# Editing a minibinder against a Methanogenium HEAT repeat protein

The binder covers a helical surface on a HEAT repeat domain-containing protein from Methanogenium. Aromatic side chains and methionine give this surface its nonpolar patches, with lysine, arginine, histidine and glutamate among and around them. The 91-residue minibinder meets it with two helices.

Target sequence: MHTTDGKKEEMFAYFIRNLTSDNPSLRWGAAHSLGRMNDSRAIVPLIVLLKDPDWRVRFKAVWALGQLGDASVLPFLLRLSNDESDTVRDSVIEAKNDILRRSSLKKR

Starting binder sequence: NRRRRDDDDEEEEEEENLEAARIILQMLRVEIRQLRRLIRLLRRIDRDDDDDDDEKGRKKRKKIIFDIRDYVLAIVFLLKAARYFLRKDDD

Backbone model:
Amino acid sequence: MHTTDGKKEEMFAYFIRNLTSDNPSLRWGAAHSLGRMNDSRAIVPLIVLLKDPDWRVRFKAVWALGQLGDASVLPFLLRLSNDESDTVRDSVIEAKNDILRRSSLKKR
Amino acid sequence: NRRRRDDDDEEEEEEENLEAARIILQMLRVEIRQLRRLIRLLRRIDRDDDDDDDEKGRKKRKKIIFDIRDYVLAIVFLLKAARYFLRKDDD
């Protein structure tokens, strides 16, 4: 295990911890960063974030799951199809399309 | 080796903290690349704006601006993360 991998794990833990911050901007930023890190361990915490009271955070959780998730997250995303926020509803459509496109390319 | 471990441990910790900053800078490069792409696209749309009343053009412009804001906020968060890891060295 390389030193770089150890610091990447510390950064991952820092982002996971910020998903429960009192500050919605920190929850948002953590979700965005986790969506970039391509680490499937973030999927379950991000699913929890889909119930966040702040629509900006829900939007980013949907986006991040679109980046990381497979078809198994689709039922959770589709629960937000009637979200009060137009941006969240649109992001569900985009995340669903991203997941399905990736699944079609992998064939597995 | 044991006697140099304390000095080596401090240097290794500093290098590991700098490595965290390097990883965050690589993540920033992704966000900045997307931001630059969108800013160039927006400038192209504004230069070719002979369709002031085009509803499709206005919606495309609004989406680009929304995405630009999104990437700026991601940059702000990553800078906070970088400050957190760099401050661990000093205190």

All structures and binding outcomes here are computational estimates, and none has been measured.

At the start, the binder's first helix lays I23 and I24 against target M11, and M27 against target F15 and S33. Its second helix runs from target F59 past W28 to Y14. Each variant is made from the parent, the best design so far, and compared with it. Edits always name binder residues.

## F77→M/Y84→V

What happens when two aromatics on the second helix become methionine and valine? The result is a large predicted loss. In the parent, F77 nestles among target F15, L26, G29 and A30, while Y84 lies against target Y14 and hydrogen-bonds to R17. The variant has no reliable placement on the target. Losing the rings probably costs packing, but the two effects cannot be separated.

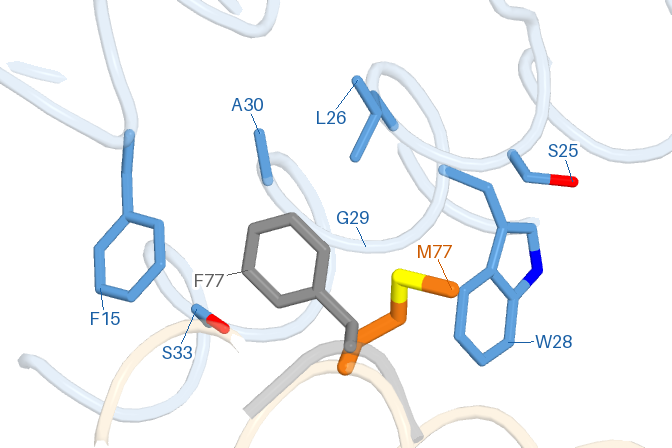
F77→M, with the old side chain gray, the new one orange, and target residues including F15, L26, G29 and A30 blue. Each close-up shows one of several predicted models, with close polar atoms joined by dashes; the text goes by what most predictions agree on, which may be fewer bonds.

## A74→G

Does removing a single methyl group matter? By the model, this variant is far less likely to bind. Binder A74 rests against target W28 and H32, and with glycine no dependable complex emerges. The methyl may fill a small space beside those rings, and glycine's flexibility may also loosen the second helix.

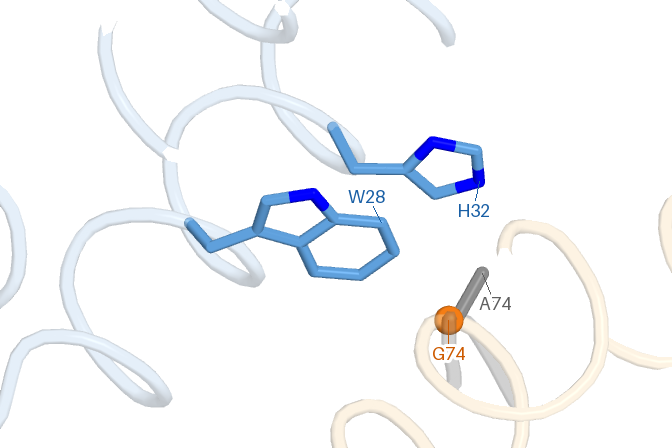
A74→G beside target W28 and H32.

## E31→S/K63→L

How does the binder fare with a charge removed from each helix? It takes a large predicted loss. The parent's E31 hydrogen-bonds to target H32 and forms a salt bridge with R36, whereas K63 only grazes target E94. Serine is short and neutral, making the missing salt bridge a plausible cause, though the edits come together and the variant's position is uncertain.

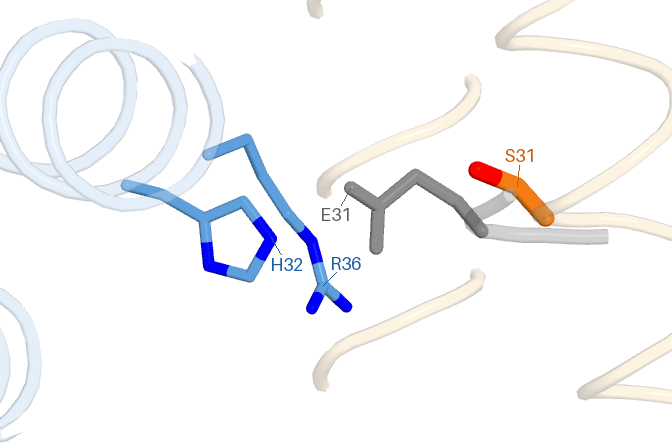
E31→S near target H32 and R36, with the variant overlaid on the parent's pose.

## Y84→M

Can methionine stand in for tyrosine late in the second helix? This edit alone brings a large predicted loss, and the model cannot place the variant with confidence. Methionine is hydrophobic, but it has neither the flat ring that Y84 sets against target Y14 nor a hydroxyl to offer target R17. A flexible chain may be a poor partner for this aromatic patch.

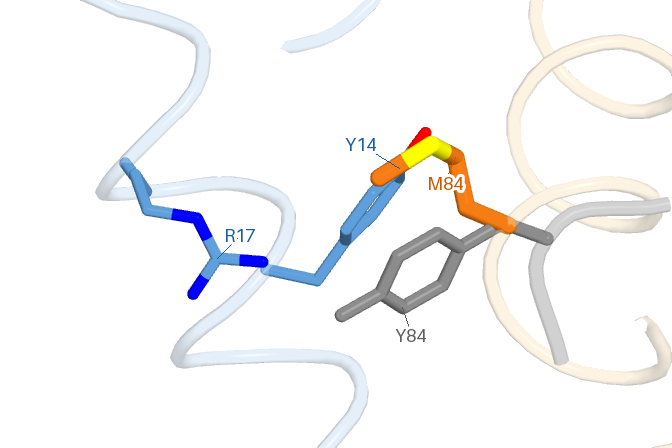
Y84→M, superimposed on the parent's pose, with target Y14 and R17.

## F66→Y/Y84→L

What if position 66 gains a hydroxyl while position 84 becomes leucine? Binding becomes much less likely in the model. In the parent, F66 sits against target F59 and T87, far along the second helix from where Y84 meets target Y14. No trustworthy new contacts emerge. Given the methionine result, replacing Y84 could be enough, so the hydroxyl's effect remains unknown.

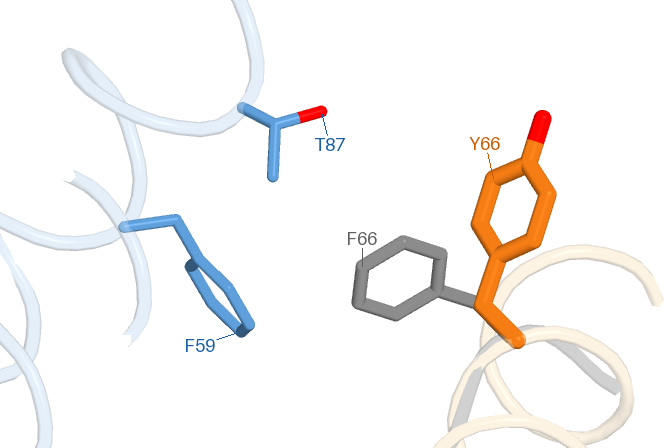
F66→Y with target F59 and T87, shown in the parent's pose.

## E16→Q/L78→D

What comes of removing an acid from the first helix and adding one to the second? A large predicted loss follows, with no settled binding arrangement. The parent's E16 leans on target T3 and K7, and L78 lightly brushes target F15 and S33. Aspartate may be costly in that partly nonpolar setting, but neither edit is tested alone.

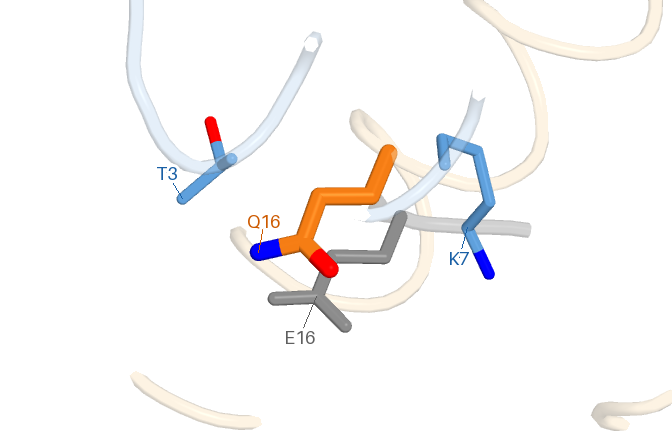
E16→Q next to target T3 and K7.

## Y71→W/K88→N

How do a larger ring at 71 and a neutral loop residue at 88 perform? Together they make modelled binding far less likely. Binder Y71 only just reaches target R36, while K88 forms a salt bridge with target E10 but lies near the like-charged K7. Asparagine gives up attraction and repulsion alike, and tryptophan adds bulk. Without a reliable complex, the cause stays open.

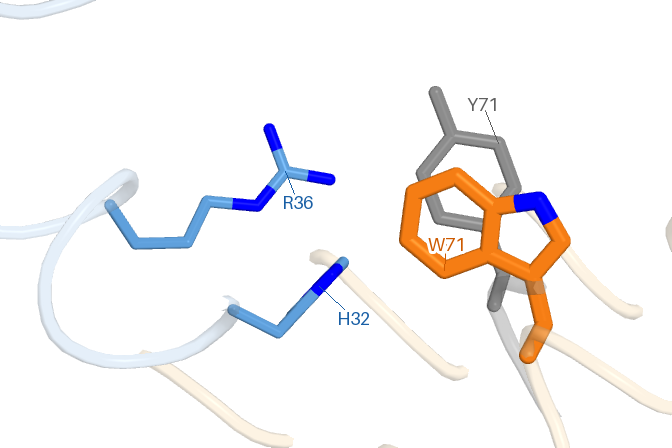
Y71→W alongside target H32 and R36.

## I23→W/K63→Y

What does a new aromatic on each helix do? The predicted loss is large, and the variant's placement is unresolved. In the parent, I23 presses against target M11 and K63 skims target E94. Tryptophan may be too bulky for the space isoleucine occupies, although replacing the lysine could contribute.

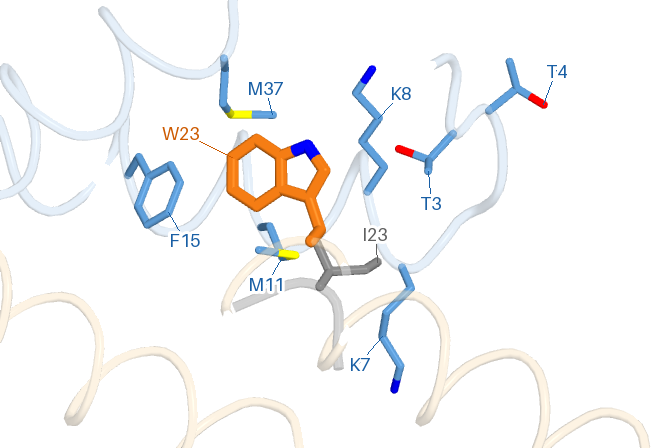
I23→W among target residues including T4, K7, K8 and M11.

## D48→S/F66→I

Is serine at 48 with isoleucine at 66 a useful exchange? The model finds it much less likely to bind and gives no convincing arrangement. Binder D48, on the first helix, has no lasting contact with the target. Suspicion therefore falls on removing the F66 ring from target F59 and T87, though an indirect effect of serine cannot be excluded.

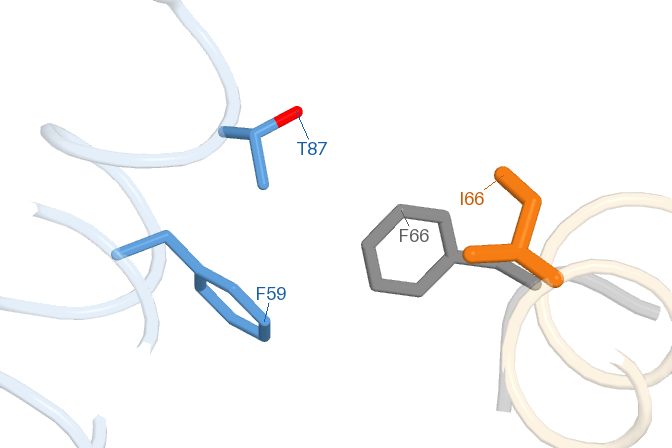
F66→I overlaid on the parent's pose, beside target F59 and T87.

## F66→W

Does a larger aromatic suit position 66? It gives a predicted loss, milder than those so far. Tryptophan lies against target W55 in place of phenylalanine's partners, F59 and T87. The shift suggests that ring size and shape matter here as well as aromatic character.

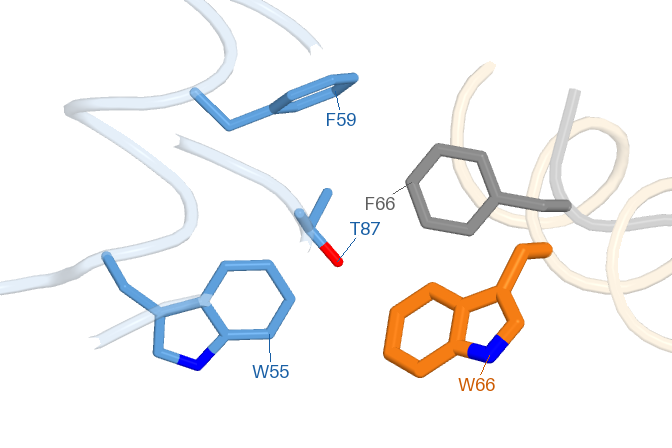
F66→W with target W55, F59 and T87.

## A81→T

What happens when alanine 81 on the second helix grows into threonine? The result is a large predicted gain. Alanine touches target Y14, and threonine keeps that contact while also reaching F15. Its small, branched side chain seems to fill spare room beside the rings, and no hydrogen bond to the target is seen for its hydroxyl. This variant becomes the parent.

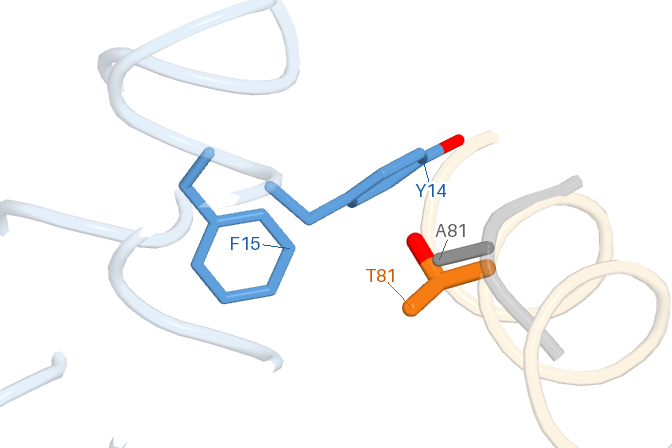
A81→T beside target Y14 and F15.

## D70→H/F77→V

How does the new parent respond to histidine at 70 and valine at 77? It suffers a large predicted loss. Binder D70 lies against target W28 and F59 and pairs with the charge of K60, while F77 occupies the patch around target F15 and L26. Histidine lacks the negative charge and valine lacks the ring's reach. Either could explain why the model finds no dependable fit.

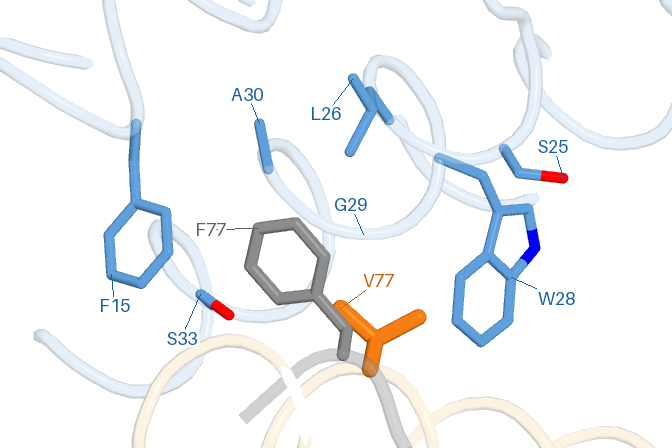
F77→V facing target residues including F15, L26, G29 and A30.

## M27→Q/E31→P

What do glutamine and proline do within the first helix? By the model, they make binding far less likely. The parent's M27 contacts target F15 and S33, and E31 engages target H32 and R36. Glutamine makes a packing residue polar, while proline removes the acid and can bend a helix. The variant cannot be placed reliably, and either edit may be responsible.

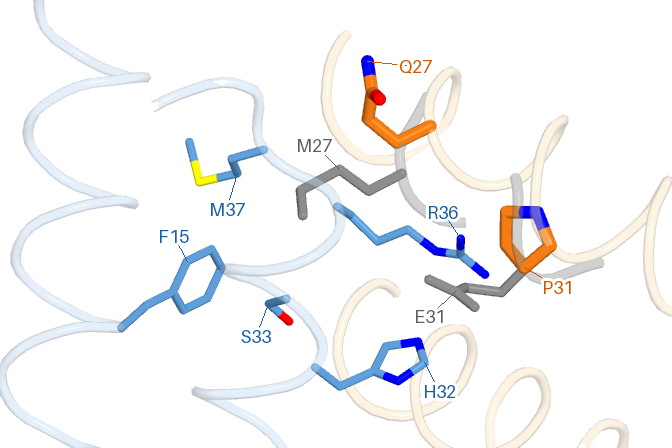
M27→Q/E31→P on the parent's pose, with target F15, H32, S33, R36 and M37.

## E16→V/F66→K

What if position 16 turns nonpolar and position 66 turns positive? This pair is less likely to bind, by the model. Binder E16 only brushes target T3 and K7 in this parent, and valine keeps no consistent contact. Binder A20 also loses its packing against target K7. Lysine at 66 merely skims target F59 and T87, again suggesting that phenylalanine fits better, although both regions change at once.

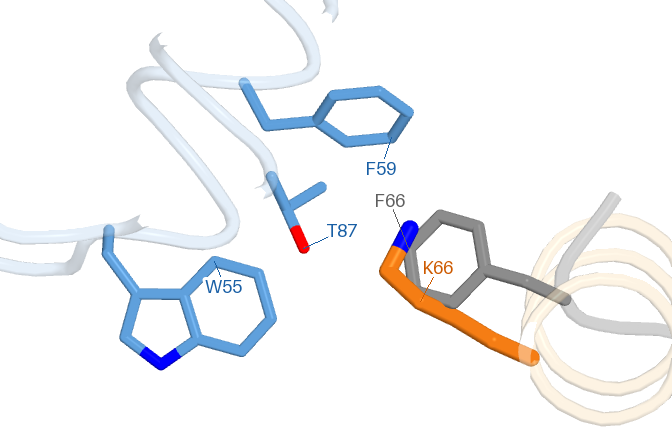
F66→K near target W55, F59 and T87.

## E16→D

Does shortening the acid at 16 make a difference? The prediction is essentially unchanged. Aspartate rests against target K7, which glutamate only grazed. Elsewhere, binder E19 picks up target K7 and binder T81 reaches target M11. These added contacts bring no clear advantage, and the edit is not carried forward.

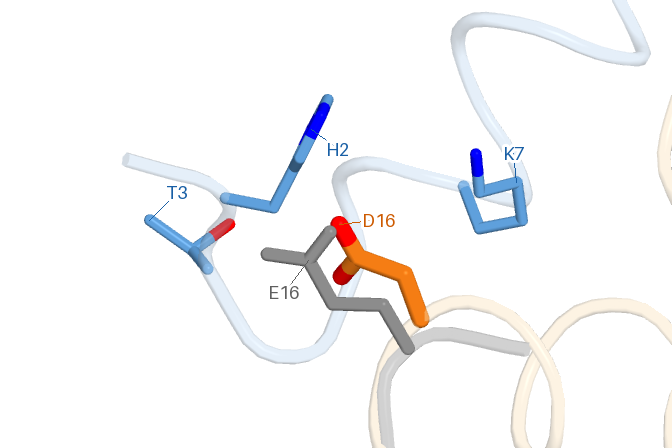
E16→D with target H2, T3 and K7.

## E19→A/F77→Y

What follows from trimming residue 19 and adding a hydroxyl at 77? The pair yields a predicted gain. Tyrosine keeps phenylalanine's packing with target F15, L26, G29 and A30 and adds a hydrogen bond to N18. On the first helix, alanine trades glutamate's hydrogen bond and packing with target T4 for contact with T3 and K7.

The bond to target N18 is an appealing explanation, but neither edit is isolated. Binder Y84 also loses its hydrogen bond to target R17, which suggests that bond is dispensable. Both edits join A81→T in the parent.

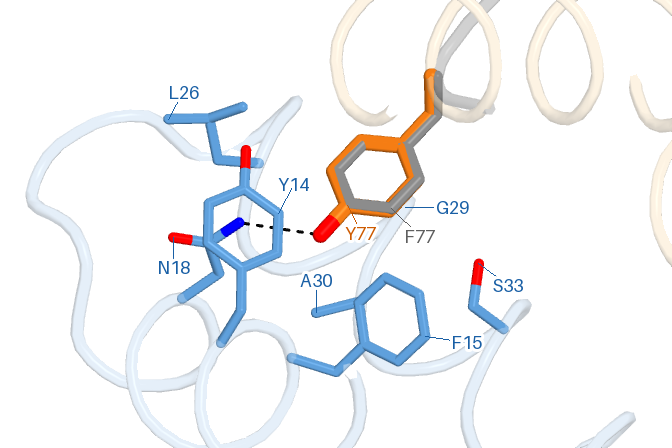
F77→Y among target residues including F15, N18, L26, G29 and A30.

## N1→G

Does glycine at the binder's first position alter anything? Predicted binding stays about level. This residue sits in a terminal loop, and neither asparagine nor glycine makes sustained contact with the target. The parent is retained.

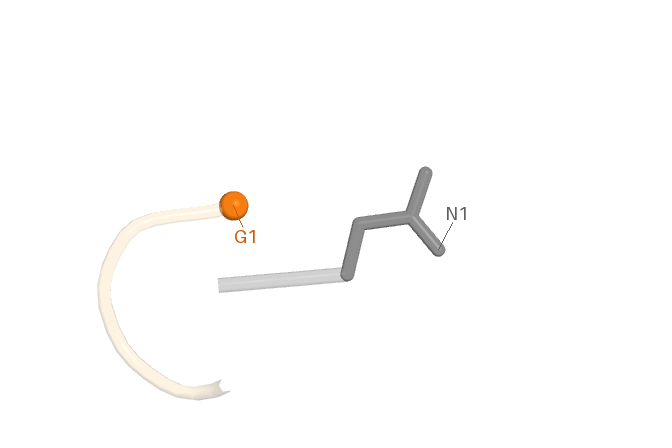
N1→G, with no target residue close enough to draw.

## L73→I/Y84→A

How do isoleucine at 73 and alanine at 84 compare with the parent? They bring a predicted loss. Isoleucine still meets target W28 and alanine still meets target Y14, so the contact partners alone do not explain it. Alanine probably covers less of Y14 than tyrosine does, though the altered branching at 73 may also matter.

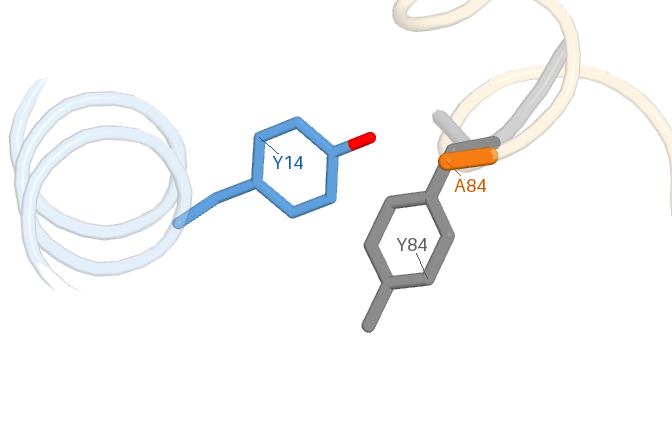
Y84→A beside target Y14.

## E19→A/F77→Y/A81→T and what the target favors

The best design carries E19→A/F77→Y/A81→T. It shows a large predicted gain over the start, and its interface is modelled with confidence.

Final binder sequence: NRRRRDDDDEEEEEEENLAAARIILQMLRVEIRQLRRLIRLLRRIDRDDDDDDDEKGRKKRKKIIFDIRDYVLAIVYLLKTARYFLRKDDD

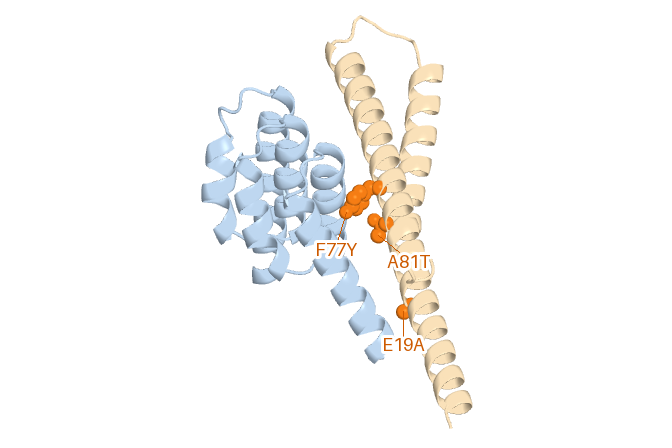
The final complex, with the target pale blue, the binder pale orange and the side chains that differ from the start as orange spheres.

The predictions favor a second helix closely fitted to the target's aromatics. Binder position 81 does better with threonine than alanine beside target Y14 and F15, the only gain traced to a single edit. Position 77 suits a ring, with tyrosine also reaching target N18. Tyrosine is preferred at 84 against target Y14, phenylalanine at 66 against target F59 and T87, and alanine at 74 against target W28 and H32.

With less certainty, since the evidence comes from paired edits, the predictions favor moderately sized nonpolar side chains at binder 23 and 27, facing target M11 and F15, and acids at 31 and 70, facing target R36 and K60. They argue against glycine at 74, tryptophan at 66 and removing the rings at 66, 77 or 84, and more tentatively against proline at 31 or an acid at 78.